User: The target is a bacterial glutamine amidotransferase domain-containing protein.

Target sequence: MNDQPIKIAILDSVPKFHWRDDNNITDGEKFVSLLEPENINAKFDIFYVSEYEFPNNIESYDGYLLTGSPVSVHDDYDWIKMLSDFIGKANNKNKPIVGVCFGHQLIAKYFGGVVGNNEKGWMIGNFPLEIEINFPWMKKKVNTTDLYHFNKERVIKLPEGAISFASSEDYPYYAYTIGDNIVCLQGHPEQPKRAMYNFLEVTKAVLSEKDIEKANSCIGSGKSNSVVWAQWIMDFFGSHFPPKN

Starting minibinder: GVREEAEALIAAARYVLDNKSTSKELAKVAYGAHDLIMANPDDDSDSMQELRALLKLVKAKWMVR

Structure prediction before any mutation:
Amino acid sequence: MNDQPIKIAILDSVPKFHWRDDNNITDGEKFVSLLEPENINAKFDIFYVSEYEFPNNIESYDGYLLTGSPVSVHDDYDWIKMLSDFIGKANNKNKPIVGVCFGHQLIAKYFGGVVGNNEKGWMIGNFPLEIEINFPWMKKKVNTTDLYHFNKERVIKLPEGAISFASSEDYPYYAYTIGDNIVCLQGHPEQPKRAMYNFLEVTKAVLSEKDIEKANSCIGSGKSNSVVWAQWIMDFFGSHFPPKN
Amino acid sequence: GVREEAEALIAAARYVLDNKSTSKELAKVAYGAHDLIMANPDDDSDSMQELRALLKLVKAKWMVR
């Protein structure tokens, strides 16, 4: 019998001057709220890596999740290099790692992929994704899902050996795996509709009226399958627990 | 003092908004303004109100860079 909880460290990459933007709730806290219902035996600790808070010991956690951020993986912050080094060490110990948005891009860049700008600018809203592979750890099998997304950069070339498993016509590599211990997604299962409108309000100064109308329509009519993705994230972590040493 | 710090941050914010500025320059202003505002949540002075408004613009410019 194993009375120990699965312990997941959430590595929150959002600079603190953005923490108040959505009801004073951090992205790390949004992930706890999203994931906790999907496995009540899980415990989450949040580390604010943009403020230089990192776990002291990689072995203290059973898995790691990287949040999104309005920061680019190309920005010149020391904590980005520290985060990349940390992920490399966690990967060397074969820890399960989930990367979301910024995390999806950082992990791709770290392993030799390429992150660049979307040709069409900001991708905002929601659209159906084709699920190209249902891995055995994905307990819910579906052919399509939706997620909210808000990004101007994307993975344009996957690392060698990475496997894409979700895409749309305009967005290859929406989700991918590396080996058996890394899963990444571009979209935001943790972000509610209100947060999408807040992001749009901030960015509207650099969008055309046509792009603003399209974004409003996509957010308004869209539904996010956030629960499906939350279940898959916890299925993934659960598939690596208990750890084998 | 708080007024002097707010006025210095207002000047810095206007400079980075009016000129081409790097992500680091924008973030430095945003961090400074955020910290001063959070340390003085009840300060309703004209300077602090202006700083709050400018911080929103600096964050927006930073986010779209």
């Amino acid at each position: 019998m194993n009375d120990q909880p699965i312990k997941i460290a959430i590595l929150d990459s959002v600079p603190k001057f953005h923490w108040r933007d959505d009801n004073n709730i951090t992205d790390g806290e949004k992930f706890v709220s999203l994931l906790e219902p999907e496995n009540i035996n899980a415990k989450f600790d949040i580390f604010y890596v943009s403020e230089y808070e990192f776990p002291n010991n990689i072995e203290s956690y059973d898995g790691y999740l990287l949040t999104g951020s309005p920061v680019s993986v190309h920005d010149d912050y020391d904590w980005i290099k520290m985060l990349s080094d940390f992920i490399g060490k966690a990967n060397n110990k074969n820890k399960p790692i989930v990367g979301v948005c910024f995390g999806h891009q950082l992990i791709a860049k770290y392993f030799g992929g390429v992150v660049g700008n979307n040709e069409k600018g900001w991708m905002i809203g929601n659209f159906p994704l084709e699920i190209e592979i249902n891995f055995p750890w994905m307990k819910k099998k579906v052919n399509t899902t939706d997620l909210y997304h808000f990004n101007k950069e994307r993975v344009i070339k996957l690392p060698e050996g990475a496997i894409s498993f979700a895409s749309s016509e305009d967005y290859p590599y929406y989700a991918y795996t590396i080996g058996d211990n890394i899963v990444c997604l571009q979209g935001h299962p943790e972000q509610p509709k209100r947060a999408m409108y807040n992001f749009l309000e901030v960015t509207k100064a650099v969008l055309s009226e046509k792009d603003i109308e399209k974004a409003n329509s996509c957010i308004g009519s869209g539904k996010s399958n956030s629960v499906v993705w939350a279940q898959w994230i916890m299925d993934f972590f659960g598939s690596h627990f208990p750890p084998k040493n | 003092g708080v007024r002097e710090e707010a006025e210095a941050l207002i000047a810095a914010a206007r400079y980075v908004l009016d000129n081409k500025s790097t992500s680091k320059e924008l973030a430095k202003v945003a961090y400074g303004a955020h910290d001063l505002i959070m340390a003085n949540p009840d300060d309703d002075s004209d300077s602090m109100q202006e700083l709050r408004a400018l911080l929103k613009l600096v964050k927006a410019k930073w986010m779209v860079r």

Model: All structures and effects on binding described here are computed by structure prediction, not measured.

User: What does A30->F do in the binder's second helix?

Model: It ranks far lower than the starting design. A30 lies against the target's F17, and with phenylalanine there the complex can no longer be modelled with confidence. The likely reason is that a methyl group fits this gap and a ring does not.

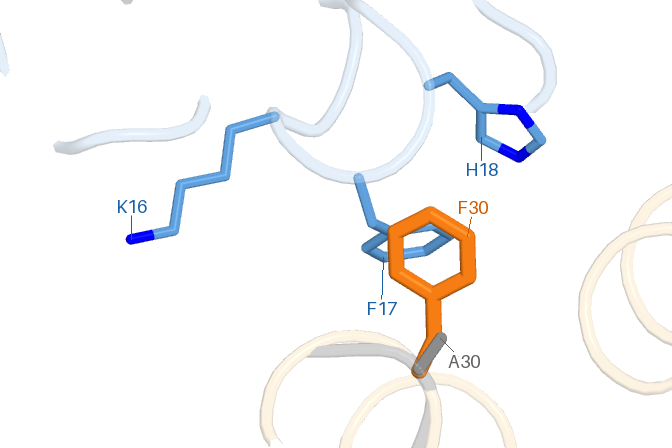
A30->F laid onto the earlier pose near target K16, F17 and H18, with the old side chain gray, the new one orange and target residues blue. The close-ups each come from a single predicted structure, whose polar contacts are dashed; a bond that most other predictions lack is treated as absent in the text.

User: What about H34->Y, a turn further along that helix?

Model: This variant ranks far higher and becomes the current lead. Tyrosine touches the same target residues as histidine, K16, F17 and R20, while the binder's W62 loses a hydrogen bond to target Y77. No new partner explains the gain, but a larger, less polar ring may cover F17 and the long lysine and arginine side chains better.

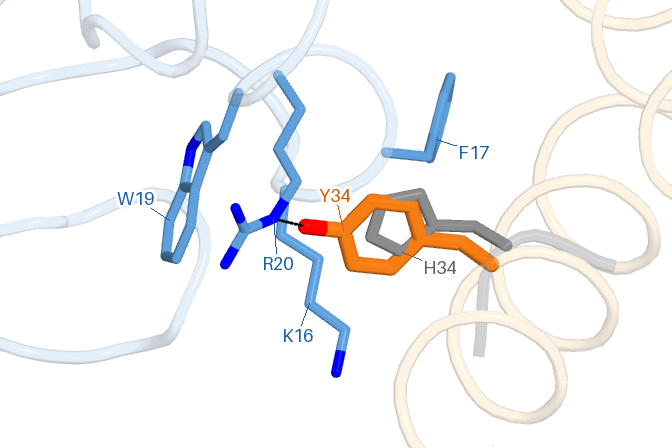
H34->Y beside target K16, F17, W19 and R20.

User: How does the neighboring change D35->E fare?

Model: It scores below the current lead. Both acids form a salt bridge with target K16, and the variant even adds contacts from binder S23 to target Y77 and binder M63 to target F150. The contacts do not explain the drop, though glutamate's extra flexibility may be a cost.

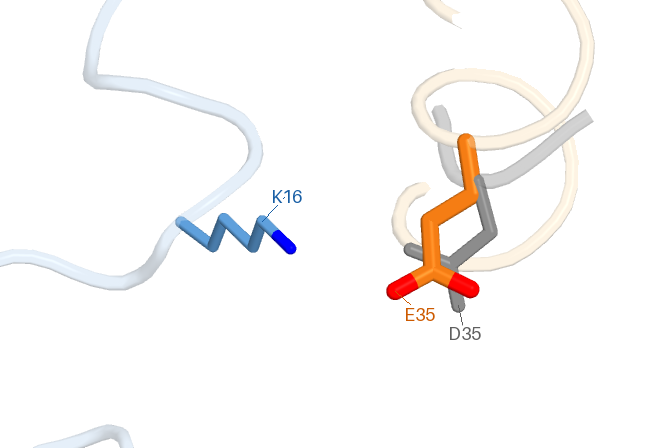
D35->E with target K16.

User: And Y34->F, which removes the hydroxyl?

Model: The two rank about level, so Y34 stays. Phenylalanine meets target K16, F17 and R20 just as tyrosine does, suggesting that the six-membered aromatic ring matters here and the hydroxyl adds little.

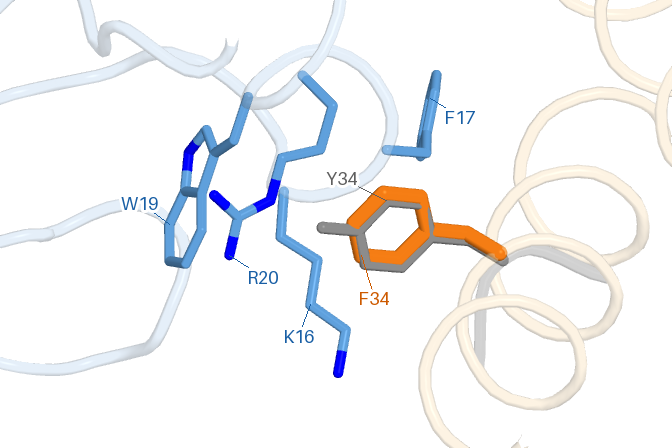
Y34->F near target K16, F17, W19 and R20.

User: What happens with A27->W/A30->D/D35->Q?

Model: The calculation strongly disfavors it, and no reliable binding arrangement emerges. In the current lead, both alanines rest against target F17 and D35 pairs with target K16. The variant puts bulk and charge next to F17 and removes the acid of the salt bridge. Any of these could hurt, and their effects cannot be separated.

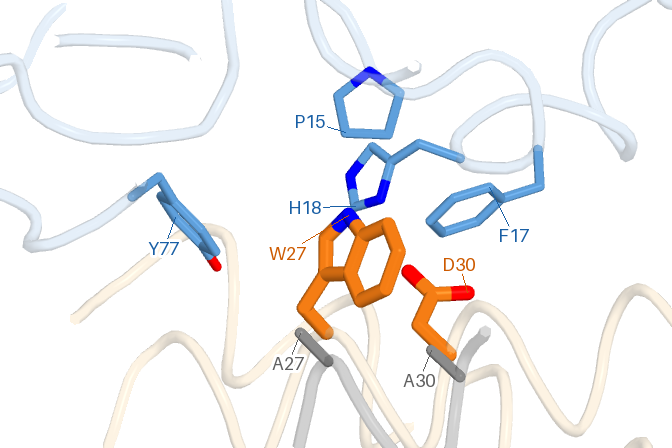
A27->W/A30->D among target P15, F17, H18 and Y77.

User: How about M38->L, further along the second helix?

Model: It is inferior by the score. Leucine keeps methionine's contact with target R20, so the loss has no obvious source. Perhaps the flexible, unbranched methionine lies along the arginine more easily.

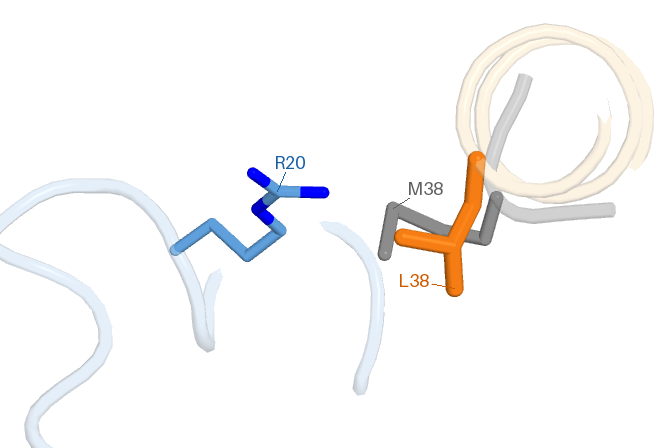
M38->L next to target R20.

User: What does A30->R give?

Model: It ranks far worse, and the binder's placement becomes uncertain. Arginine is more flexible than phenylalanine, but it is long and charged, which probably suits alanine's close contact with target F17 no better.

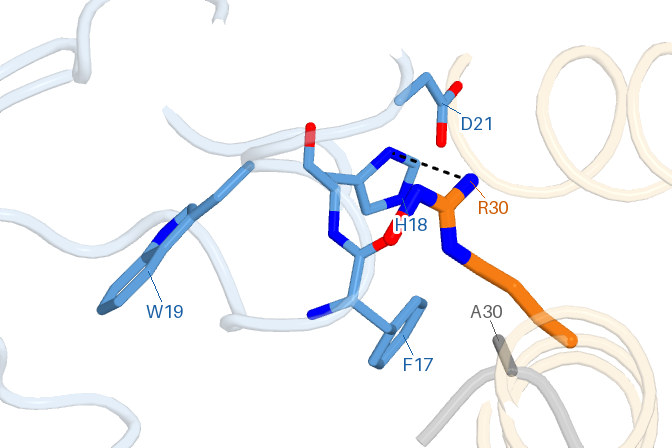
A30->R near target F17, H18, W19 and D21.

User: Moving to the third helix, what about V64->Y?

Model: That scores below the current lead. Valine touches target T203 and V206, whereas tyrosine keeps only V206. Elsewhere, binder S23 and W62 gain hydrogen bonds to target Y77, and binder Y31 settles against target E51, without making up the difference. A compact side chain seems to fit better beside T203.

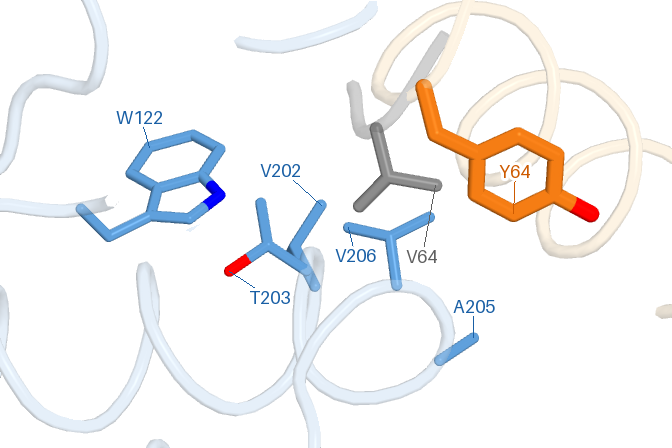
V64->Y with target W122, V202, T203, A205 and V206.

User: And S23->K/K59->R/A60->L?

Model: This variant ranks far lower and has no dependable modelled pose. In the current lead, S23 grazes target D75 and Y77, and A60 grazes target V202. K59 lies against target F17 and H18, hydrogen bonds to the F17 backbone and forms a salt bridge with target D21. All the replacements are larger, so crowding is plausible, but no single change can be blamed.

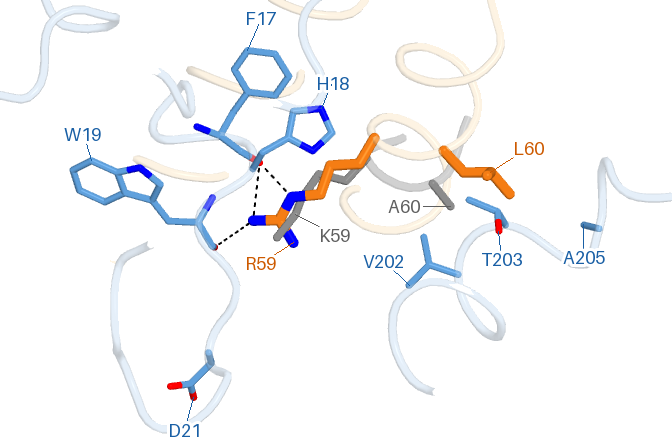
K59->R/A60->L near target F17, H18, D21 and V202.

User: What is the effect of W62->H, also in the third helix?

Model: It is favored by the calculation and becomes the current lead. Tryptophan spreads across target P15, F17, H18, P70 and V71. Histidine covers less, but stays against F17 and hydrogen bonds to target H18 and Y77. Binder S23 also gains hydrogen bonds with target D75 and Y77, while binder Y34 and M38 leave target R20, and binder K59 loses its salt bridge with target D21. A small ring with polar nitrogens appears to suit this partly polar site, perhaps letting the binder settle toward Y77.

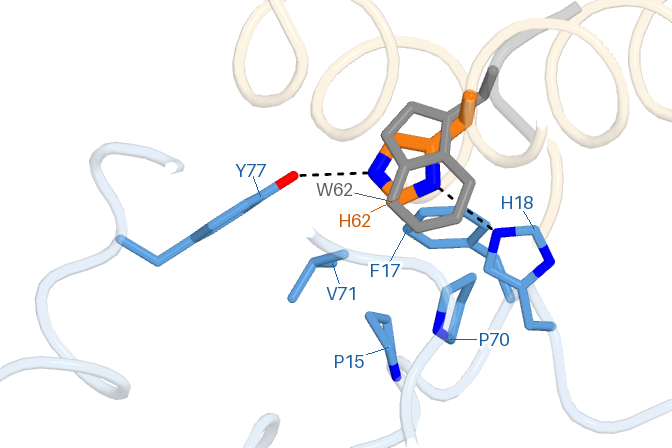
W62->H among target P15, F17, H18, P70, V71 and Y77.

User: How does K28->E/L55->F/R65->K compare?

Model: It ranks higher, and all three changes carry into the current lead. Binder position 28 has no lasting target contact either way. L55 has none either, but F55 reaches target F17. At the binder's tip, K65 keeps the backbone hydrogen bond to target K152 but gives up arginine's salt bridge with target D75. Binder K24 also loses its salt bridge with target D76 and its close contact with Y77. The new aromatic contact is a plausible source of the gain, though no variant tests it alone.

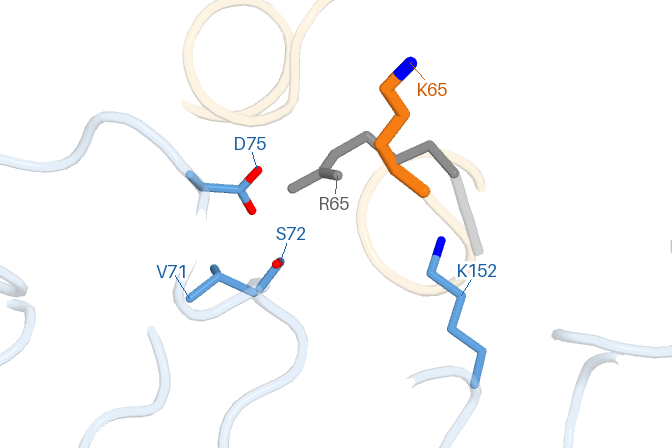
R65->K near target V71, S72, D75 and K152.

User: What does A30->W do in this background?

Model: It is far inferior by the score, with no trustworthy pose. Alanine still sits against target F17, and tryptophan's double ring presumably keeps the helix from coming that close.

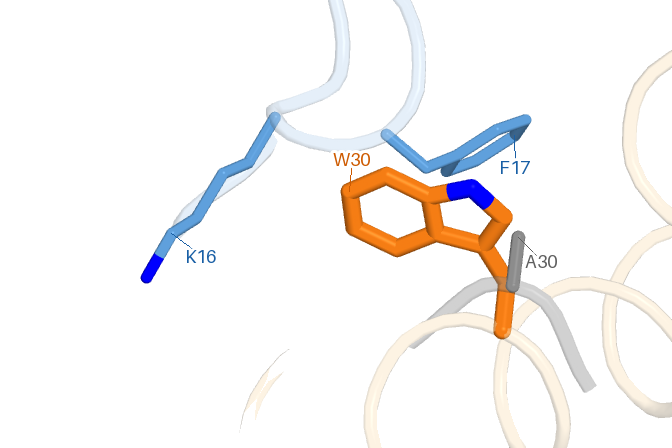
A30->W beside target K16 and F17.

User: And H62->Q?

Model: It ranks much worse. Glutamine keeps the contact with target F17 and the hydrogen bond to target H18, but loses histidine's contact with target P70 and its hydrogen bond to Y77. Binder S23 also loses its hydrogen bonds to Y77, and binder V64 leaves target V202, although binder K24 returns to target D76. Polarity alone seems insufficient: histidine's compact, rigid ring may be what links H18 and Y77.

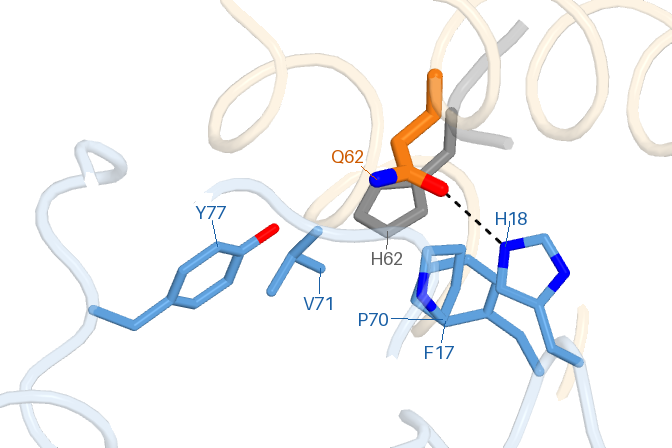
H62->Q with target F17, H18, P70, V71 and Y77.

User: What about A30->E?

Model: It scores far below the current lead, and the prediction cannot place the binder convincingly. Acidic, basic and aromatic replacements now share this outcome, which points to a lack of room beside target F17 more than to any particular charge.

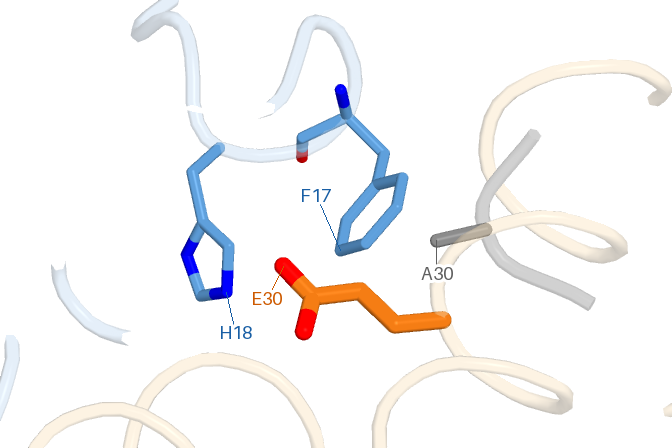
A30->E next to target F17 and H18.

User: How does M63->S fare, near the end of the third helix?

Model: The ranking is essentially unchanged, and M63 is kept. Methionine nestles against target H18, P70, F199 and V202, while serine only brushes those residues and W122. That hydrophobic contact apparently contributes less than its extent suggests.

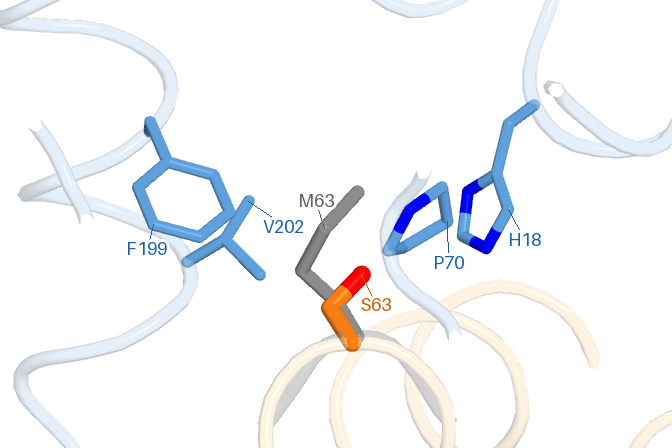
M63->S near target H18, P70, F199 and V202.

User: What happens with K24->D/Y31->L/K59->R?

Model: It is heavily disfavored by the calculation. K24 only skims target D76 and Y77, and aspartate brings a negative charge close to D76. L31 retains tyrosine's contacts with target K16 and F17 but loses the contact and hydrogen bond with target E51. R59 stays against target F17 and H18, yet puts its positive charge near target R20. Binder S23 also loosens from target D75 and Y77, and binder M63 trades target P70 for F150. Charge repulsion and the lost hydrogen bond may all contribute, in unknown shares.

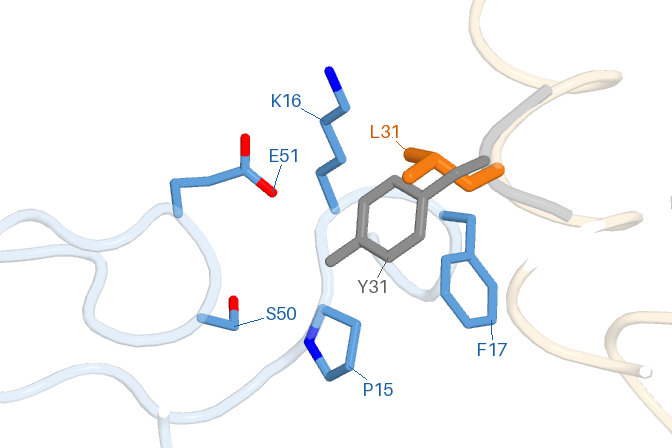
Y31->L with target P15, K16, F17, S50 and E51.

User: And A30->H/H62->Y/M63->Q?

Model: This ranks far lower, and the modelled complex is too uncertain to read contacts from. The changes replace the alanine against target F17, the histidine linking target H18 and Y77, and the methionine by target P70, F199 and V202. Given the single changes at position 30, A30->H could be enough, so little can be concluded about the other two.

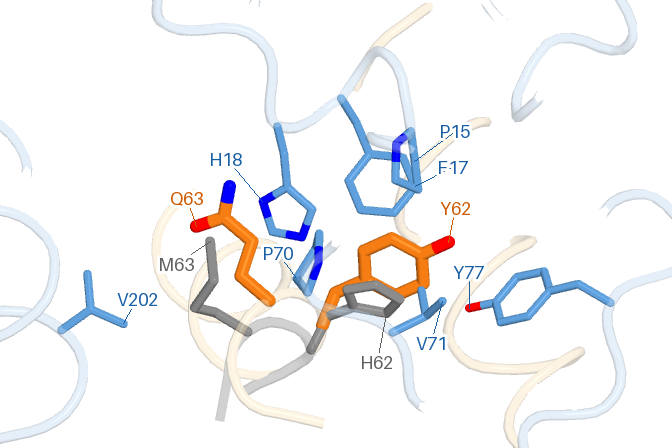
H62->Y/M63->Q laid onto the earlier pose near target F17, H18, P70, Y77 and V202.

User: What does M63->N do by itself?

Model: It scores far below the current lead. Asparagine touches target H18 and V202 but loses P70 and F199. Since serine is tolerated with only light contact, lost hydrophobic surface is unlikely to be the whole explanation. Asparagine may push a polar amide into a largely nonpolar spot that the smaller serine scarcely enters.

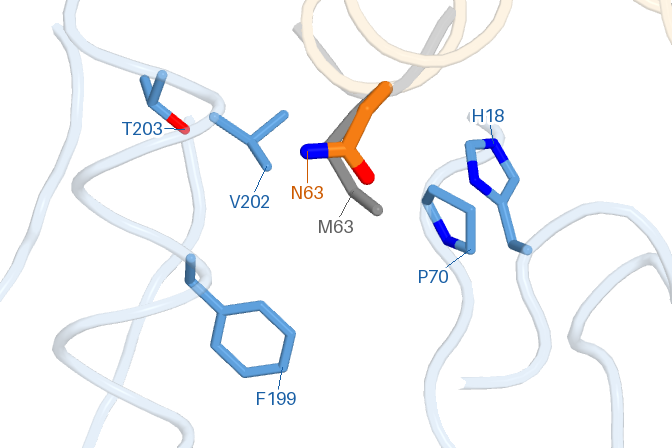
M63->N among target H18, P70, F199, V202 and T203.

User: Which design is best overall, and what does this target want from a binder?

Model: The best carries H34->Y, W62->H and K28->E/L55->F/R65->K. It ranks far above the start and has a confidently predicted interface.

Final sequence: GVREEAEALIAAARYVLDNKSTSKELAEVAYGAYDLIMANPDDDSDSMQELRALFKLVKAKHMVK

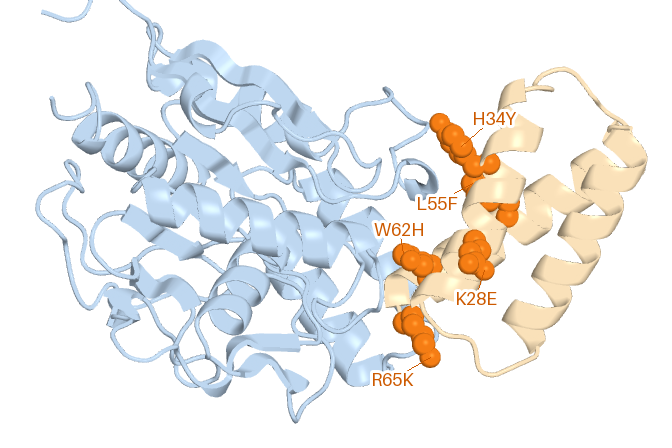
The final complex, with the target pale blue, the binder pale orange and the side chains that differ from the start as orange spheres.

The predictions favor surrounding target F17 with the binder's second and third helices, through A27, A30, Y31, Y34, F55, K59 and H62. Position 30 should stay alanine, since every larger residue tried there ranks far lower. Position 34 favors tyrosine or phenylalanine. Position 62 favors histidine, which hydrogen bonds to target H18 and Y77, over tryptophan or glutamine. F55 belongs to a favored combination, though its own share is unknown.

Around this center, binder D35 pairs with target K16 and is preferred to glutamate. Binder Y31 hydrogen bonds to target E51, binder S23 to target D75 and Y77, and the backbone of binder V64 and K65 to target K152. Methionine is preferred to leucine at binder position 38 and valine to tyrosine at 64, while 63 accepts methionine or serine.

The calculations argue most clearly against bulk at position 30, glutamine at 62 and asparagine at 63. More tentatively, because the evidence comes from combined changes, they discourage an acid near target D76 or an arginine near target R20.